# Designing a minibinder for a Treponema HPt domain

How can a small protein cover a hydrophobic patch that is bordered by charged and polar groups? Burying nonpolar surface is generally favorable, but taking water away from polar groups has a cost. That is the problem posed by this site on an HPt (histidine-containing phosphotransfer) domain-containing protein from Treponema.

Target sequence: MNVKDFYDQIDGDYDDVLERFGDESLVKRFALKFLSDDSFNALEKKINSRDVQEKFRAAHTFKGVCANLGFSRLFNYSSELTELFRAGRTDGETELFEKLRNQYALTVDSLKNLQLD

Starting minibinder, 75 residues: GFIRRLREFLLEELGATPEEVLDFGDLIWKDYAYADADPPRSEEDARRKARAAREMMREAMRRAREFMRRRRAAR

In silico complex, binder last:
Amino acid sequence: MNVKDFYDQIDGDYDDVLERFGDESLVKRFALKFLSDDSFNALEKKINSRDVQEKFRAAHTFKGVCANLGFSRLFNYSSELTELFRAGRTDGETELFEKLRNQYALTVDSLKNLQLD
Amino acid sequence: GFIRRLREFLLEELGATPEEVLDFGDLIWKDYAYADADPPRSEEDARRKARAAREMMREAMRRAREFMRRRRAAR
């Protein structure tokens, strides 16, 4: 599949990303860099931390990665976590993080298929 | 966007090939791909982010010139 099909599969914003990067090949190359990005794993390690500021920083970093890559669903879930932690709250974090993890797994699986092509 | 301006700088000002643009992108990926990820939350934050973005662009262009010089020397 091509990179446009990948974005359709994950319900991402391909038109926004293409405008941001200016080149479909650059869009594909940067999307594939997500496979080696550490920010989700960093968030995952911090989700059980008692330090809400550390959770906030990790969620905020991951949100930024998703925003720039046009991964709209990941952006929305991580934005909810970011705002929860920004407010110093953790109520509902487990449900939100589970939704984020599920979408992350789907996105990674789709990227692996893009990579094979 | 930041990456779009940098790409145009490489192509139009430095004479980079599309392949060289991609290779430079690989080099700078973690430093600049995430610029402008958060919208500003206040006028003060917007000014701070604008200053940071201008500084980042100047550094990125300097690195792009360096990258192209090394590429031309290797050919």

All structures and binding changes here are computed, not measured. Each variant makes a substitution in the binder and is compared with the parent sequence, meaning the best design so far. The starting design has no reliably predicted position on the target.

## Helices 1 and 2 and the nearby loop

If W29Y were made in helix 2, would binding suffer? No, it is predicted to hold steady, and the parent sequence stays. Tyrosine keeps an aromatic ring and brings a hydroxyl, but neither design is placed firmly enough to show what the ring touches.

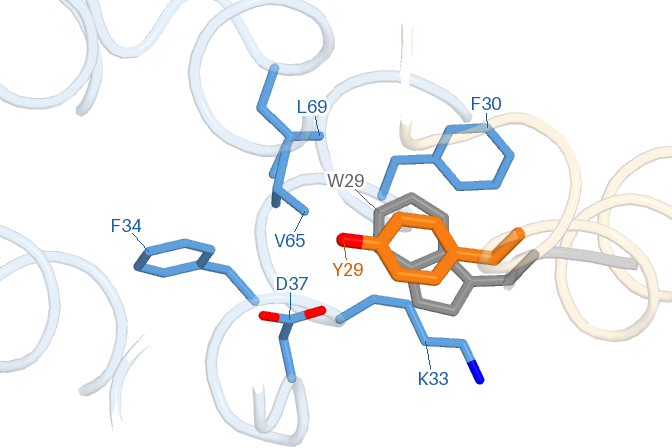
W29Y is shown with the old side chain in gray, the new one in orange, and target residues including F30, K33, D37 and L69 in blue. Only one of the repeated predictions is pictured each time, with dashes for its possible hydrogen bonds; only those that persist from model to model count as bonds in the text.

Were the binder to carry Y34D, also in helix 2, how would it fare? It is predicted to do worse than the parent sequence. A large aromatic side chain becomes a short acid, which is costly to bury, though there are no dependable contacts to confirm that explanation.

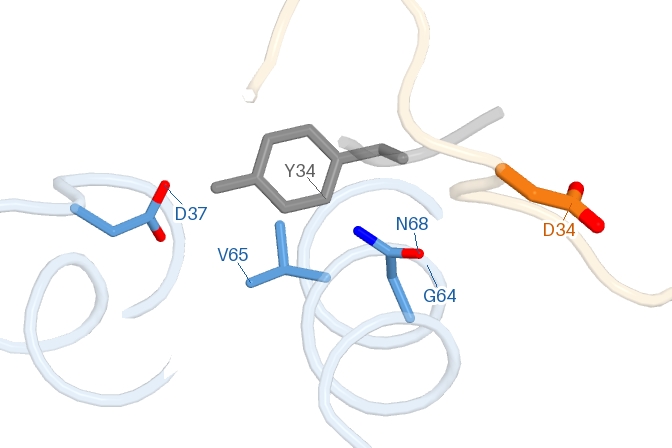
Y34D is shown with target D37, G64, V65 and N68.

Does Y34T gain or lose affinity? Neither: computed affinity is about the same, and the substitution is not kept. The threonine only grazes target T61, G64 and V65, and this light contact brings no clear advantage.

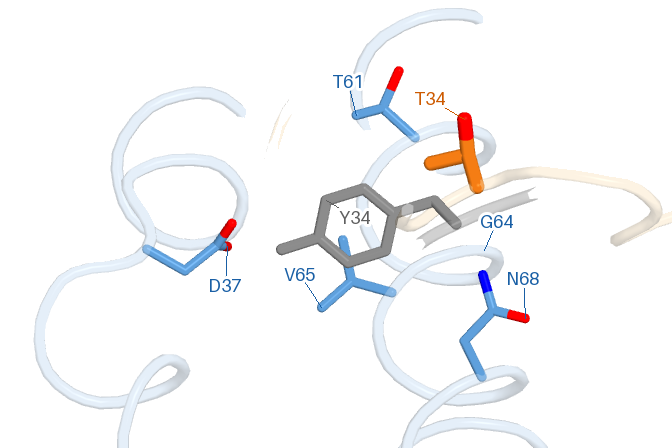
Y34T is shown with target residues including T61, G64 and V65.

Does R4V, in helix 1, make the binder stick better? No, predicted binding is worse. Valine removes a positive charge and, being branched near the backbone, suits a helix less well than arginine. Either could matter, but neither design has a settled placement from which to judge.

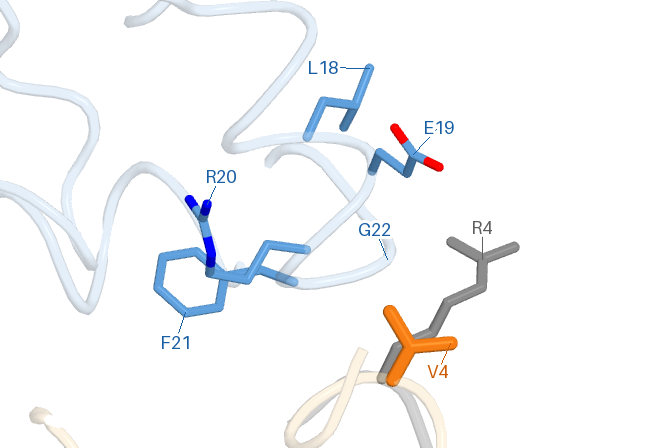
R4V is shown with target L18, E19, R20, F21 and G22.

What happens to binding with D38Y, in the loop after helix 2? It is predicted to weaken. A small acid gives way to a bulky neutral ring. With the docking uncertain before and after, contacts cannot tell us whether charge or size is responsible.

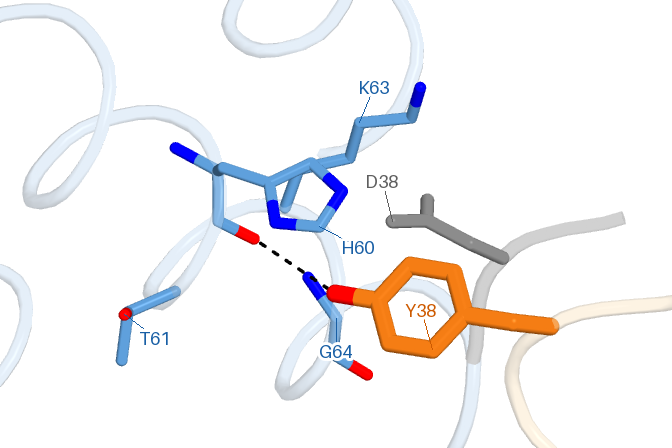
D38Y is shown with target H60, T61, K63 and G64.

Does W29T push affinity up or down? Down, according to the prediction. No trustworthy contacts are available, but since tyrosine is tolerated here and threonine is not, binder position 29 may need a large ring.

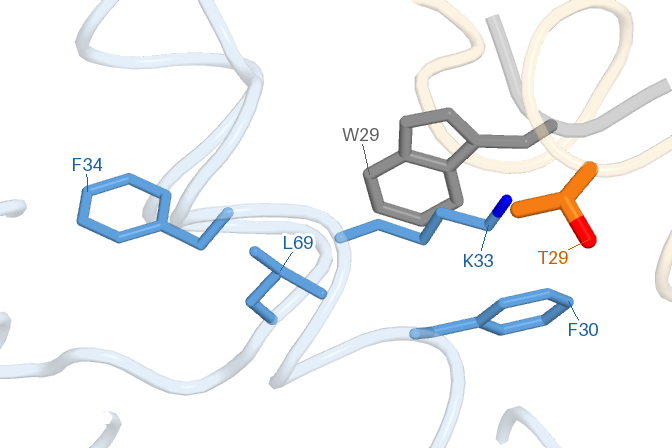
W29T is shown with target F30, K33, F34 and L69.

If R4W were made, would binding suffer? Yes, it is expected to, and the binder still has no well-defined position that could explain why. Both valine and tryptophan fall short of arginine, so simply making binder position 4 hydrophobic does not appear to help.

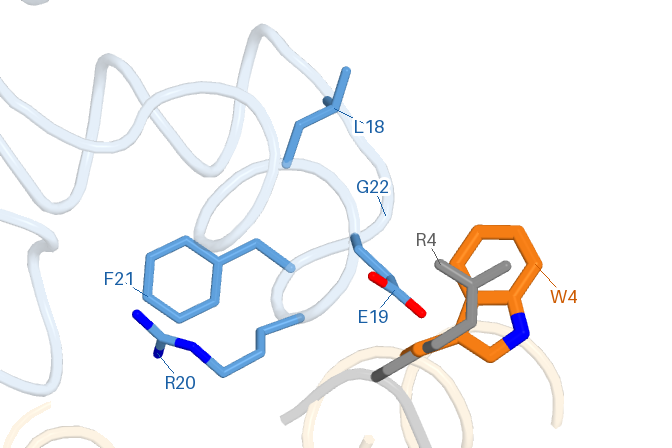
R4W is shown with the target stretch from L18 to G22.

How would the binder fare with A37P in the loop? It is predicted to bind better, and this variant becomes the parent sequence. Where the alanine had no reliable placement, the proline rests against target H60, K63 and G64. Proline restricts its own backbone and offers a compact nonpolar ring, so it may hold the loop in a shape that fits. Target G64, having no side chain, leaves room for a close approach.

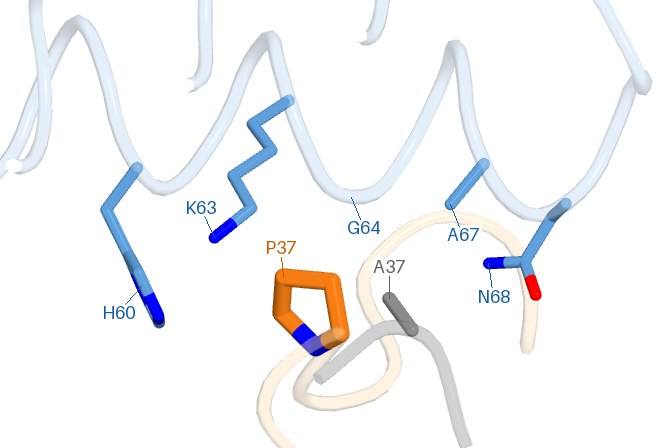
A37P is shown with target H60, K63, G64, A67 and N68.

## The helical face of the binder

Does W29Q gain or lose affinity? It loses a great deal of predicted affinity. In the parent sequence, binder W29 lies against target F30, K33 and L69, whereas with glutamine the binder has no clear docking position. A flexible polar amide probably cannot replace a broad ring against these hydrophobic residues and the lysine's carbon chain. This agrees with the earlier result for threonine.

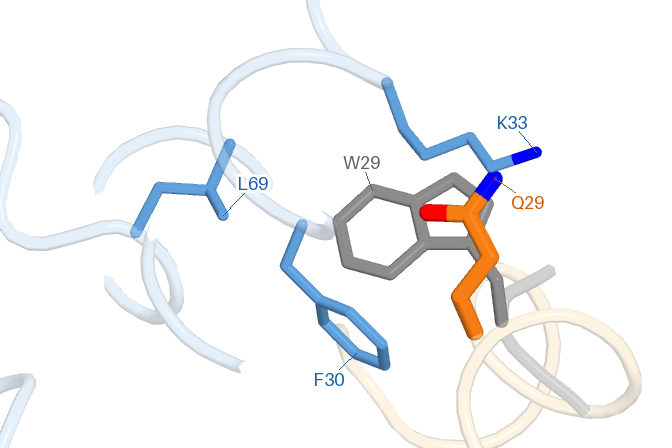
W29Q is shown with target F30, K33 and L69.

Does R4G make the binder stick better? Yes, modelled binding improves greatly, and the parent sequence now carries R4G+A37P. The arginine made a salt bridge with target E19, hydrogen-bonded to that residue's backbone and touched target G22. Glycine gives these up and retains only the backbone-to-backbone hydrogen bond with target R20.

The interface also shifts elsewhere. Binder Y32 gains a hydrogen bond to target R20 and contact with target F21, while binder W29 gains target D37 and loses target L69. Binder R7 loses its salt bridge with target D23, and binder P37 leaves target H60. One inference is that removing the side chain lets the binder settle more favorably where the two backbones meet. That would also fit the poor results for valine and tryptophan, although those were tried in the starting design.

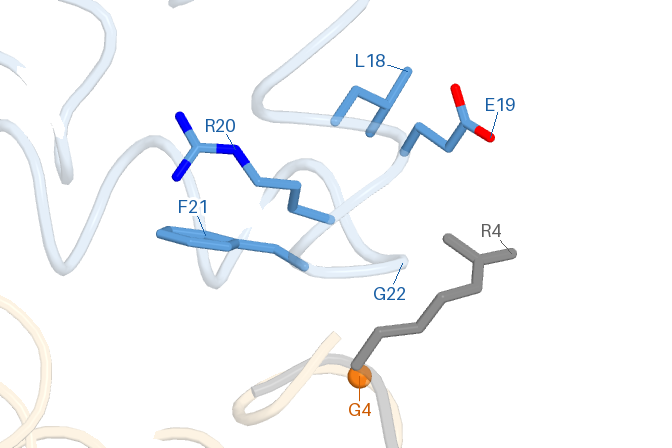
R4G is shown with target residues including E19, R20 and G22.

What happens with R7G, one turn along helix 1? Predicted binding becomes far weaker. Binder R7 lies along target G22, D23 and L26, and without its side chain the binder's placement turns uncertain. Its salt bridge is already absent in the parent sequence, so the loss more likely reflects missing packing, or a helix loosened by another glycine. The same exchange can have opposite effects just one turn apart.

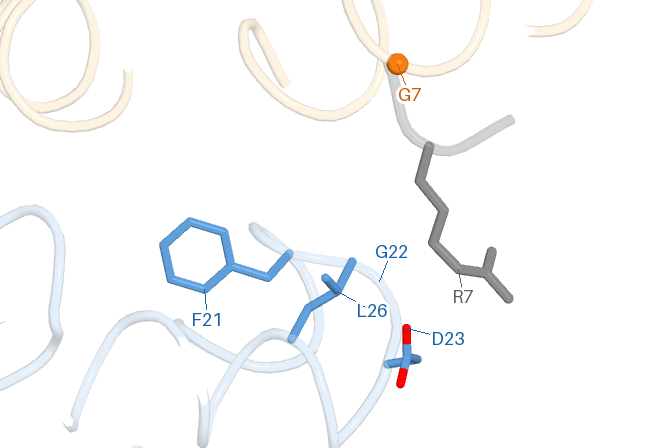
R7G is shown with target F21, G22, D23 and L26.

## The loop end of helix 2

Does Y32T push affinity up or down? Sharply down, in the prediction. Binder Y32 nestles against target F21, F30 and N68 and forms hydrogen bonds with target R20 and N68. Threonine merely brushes target F30 and N68.

The loop moves as well: binder D36 gains a hydrogen bond to target H60, binder P37 trades target A67 for H60 and K63, and binder A35 loses its backbone hydrogen bond to target N68. The new loop contacts apparently cannot make up for what is lost with the tyrosine.

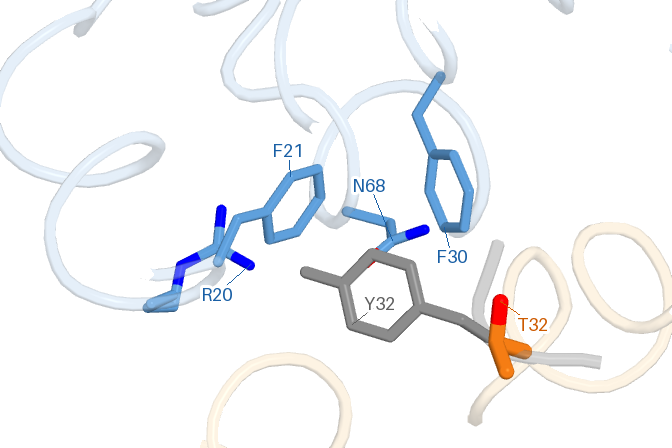
Y32T is shown with target R20, F21, F30 and N68.

If Y34N were made, would binding suffer? Yes, computed binding is worse. Binder Y34 hydrogen-bonds to target D37 and fits against target D37, T61 and V65, while asparagine only skims target V65 and N68. An amide can form hydrogen bonds too, but it probably lacks the reach and surface needed here.

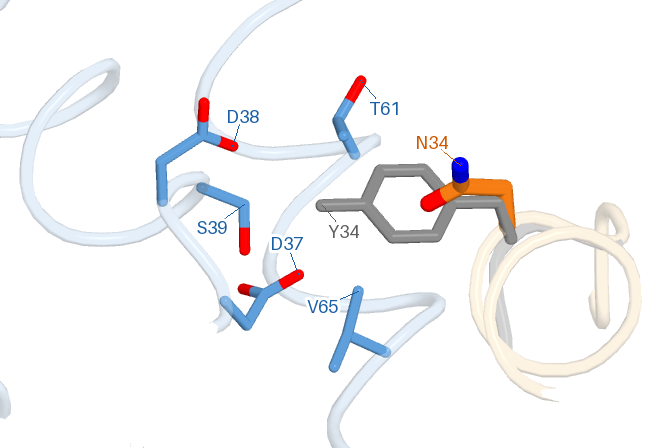
Y34N is shown with target D37, D38, S39, T61 and V65.

Were the binder to carry Y32F, how would it fare? It is predicted to be on par with the parent sequence, which keeps its tyrosine. Phenylalanine loses the hydrogen bonds to target R20 and to the backbone of target N68. It preserves the packing against target F21, F30 and N68, along with its own backbone's hydrogen bond to that asparagine. Set beside Y32T, this suggests that the ring matters much more than the hydroxyl.

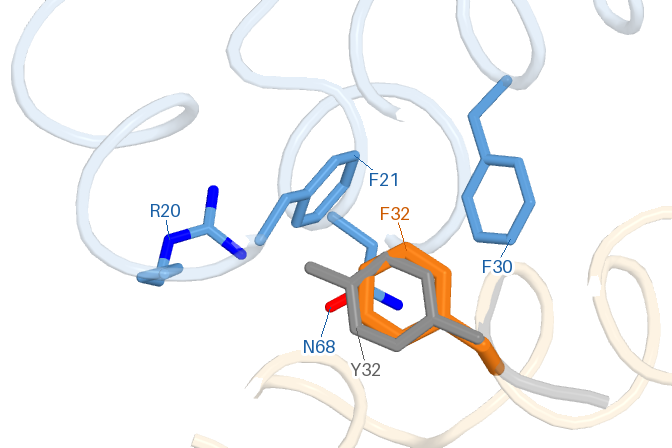
Y32F is shown with target R20, F21, F30 and N68.

## Along helices 2 and 3

Does L22T, in helix 2, gain or lose affinity? It is predicted to lose heavily. Binder L22 sits against target S25, L26 and R29, and the threonine variant cannot be placed with confidence. Leucine suits the target's own leucine and the nonpolar stem of its arginine, which a shorter, more polar side chain probably covers poorly. Threonine may also weaken the helix.

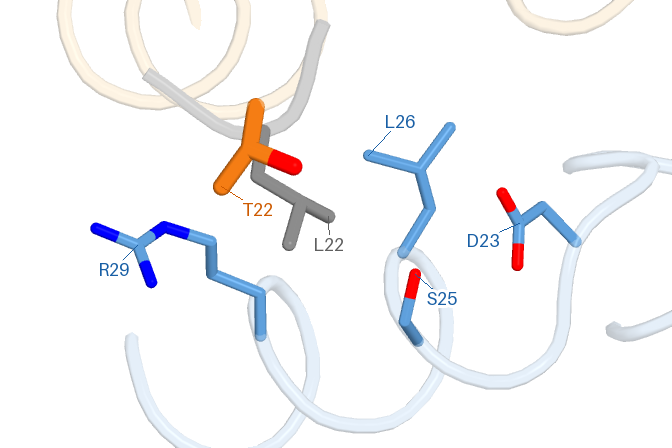
L22T is shown with target D23, S25, L26 and R29.

Does A53R, in helix 3, make the binder stick better? No, predicted binding stays roughly where it was, and the substitution is not carried forward. Neither residue makes lasting contact with the target, which probably explains the indifference. Binder I28 picks up contact with target F30, without evident benefit.

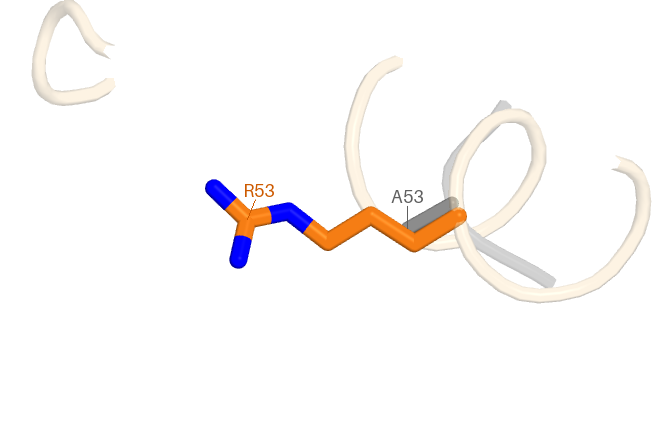
A53R is shown with no target residue near enough to be drawn.

What happens if Y34T is made in the present parent sequence? Binding is predicted to weaken. The tyrosine's hydrogen bond to target D37 and its packing against target D37, T61 and V65 give way to a glancing touch on target N68. This substitution was neutral in the starting design, perhaps because the tyrosine then had no established contacts to lose.

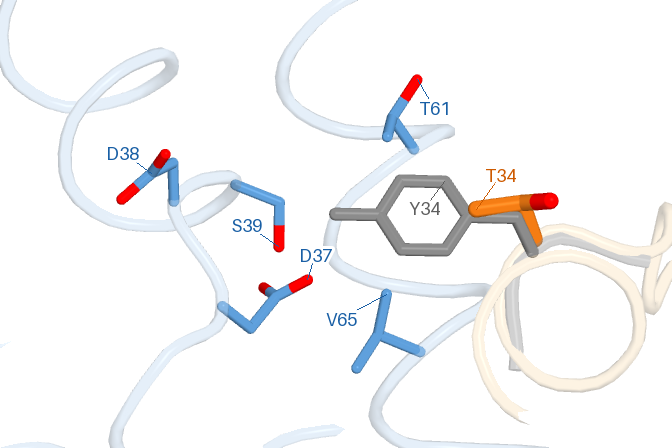
Y34T is shown with target residues including D37, T61 and V65.

Does D26L, in helix 2, push affinity up or down? Modelled affinity falls steeply. Binder D26 forms salt bridges with target R29 and K33 and lies against the lysine, while the leucine variant has no dependable docking position. Leucine is of broadly similar shape but uncharged, so it likely leaves these basic residues without a complementary partner at this spot.

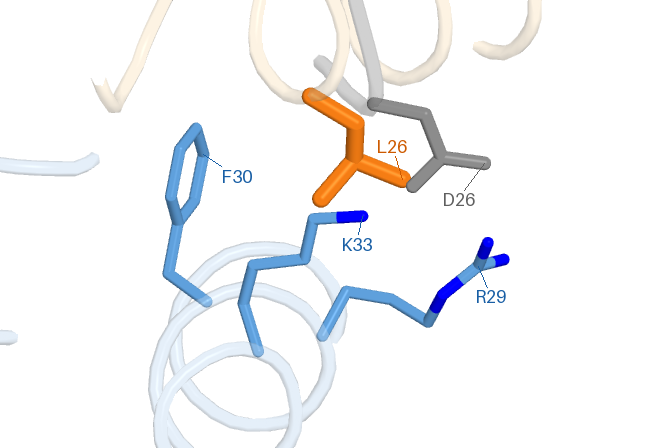
D26L is shown with target R29, F30 and K33.

If W29Y were made in the present parent sequence, would binding suffer? No, it is predicted to improve, and the substitution is kept. Like tryptophan, tyrosine contacts target F30, K33 and D37, but it also reaches target L69 and hydrogen-bonds to target D37. Elsewhere, binder A33 gains contact with target V65 and binder Y34 with target S39. Binder R7 loses target G22, and binder D26 loses both its packing and its salt bridge with target K33.

A ring tipped with a hydroxyl plausibly suits a hydrophobic patch with an acid at its edge. The same substitution made no clear difference at the start, so its benefit seems to depend on the interface formed with R4G+A37P.

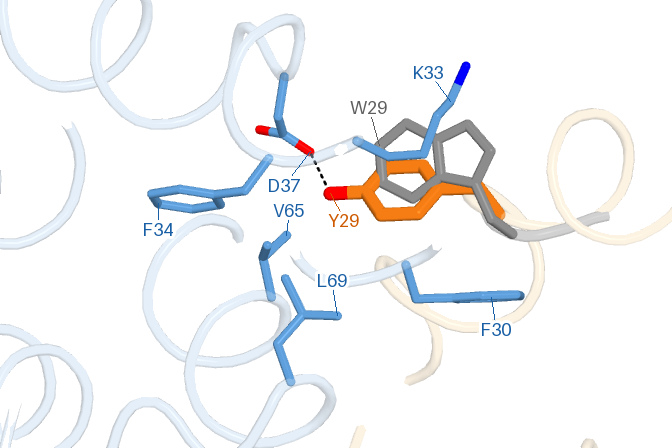
W29Y is shown with target F30, K33, F34, D37, V65 and L69.

## The whole interface

The best design overall carries R4G+W29Y+A37P. It has a confidently modelled interface and is predicted to bind far better than the starting design.

Final sequence: GFIGRLREFLLEELGATPEEVLDFGDLIYKDYAYADPDPPRSEEDARRKARAAREMMREAMRRAREFMRRRRAAR

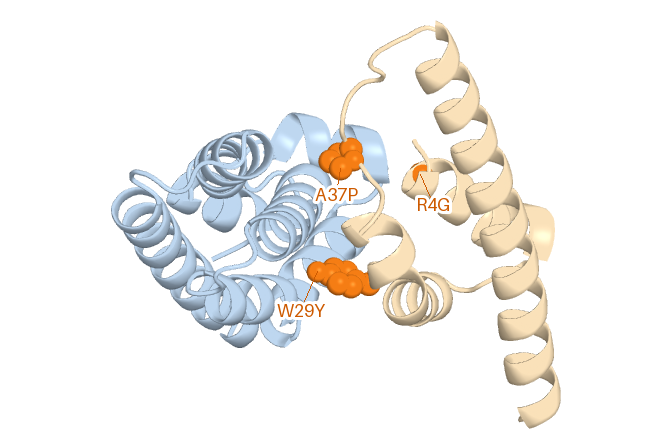
The final complex is shown with the target in pale blue, the binder in pale orange, and the side chains that differ from the start as orange spheres.

At the center of the interface, the predictions favor aromatic side chains on helix 2. Binder position 29 does best with tyrosine, which covers target F30 and L69 while bonding to target D37. Binder position 32 accepts tyrosine or phenylalanine against target F21, F30 and N68, and binder position 34 favors tyrosine over the shorter polar residues tried.

Around these rings, the predictions favor leucine at binder position 22 against target L26, and an acid at binder position 26 facing target R29. In the binder's helix 1, they favor glycine at position 4, where the backbones meet, and the long arginine at position 7. In its loop, they favor proline at position 37 beside target G64, and retaining aspartate at position 38, which in the final model pairs with target H60 and K63.

The changes to avoid, by these predictions, are replacing the binder's central rings with smaller polar groups, putting bulk at its position 4, shortening its side chains at 7 or 22, and trading its acids at 26 or 38 for larger neutral residues.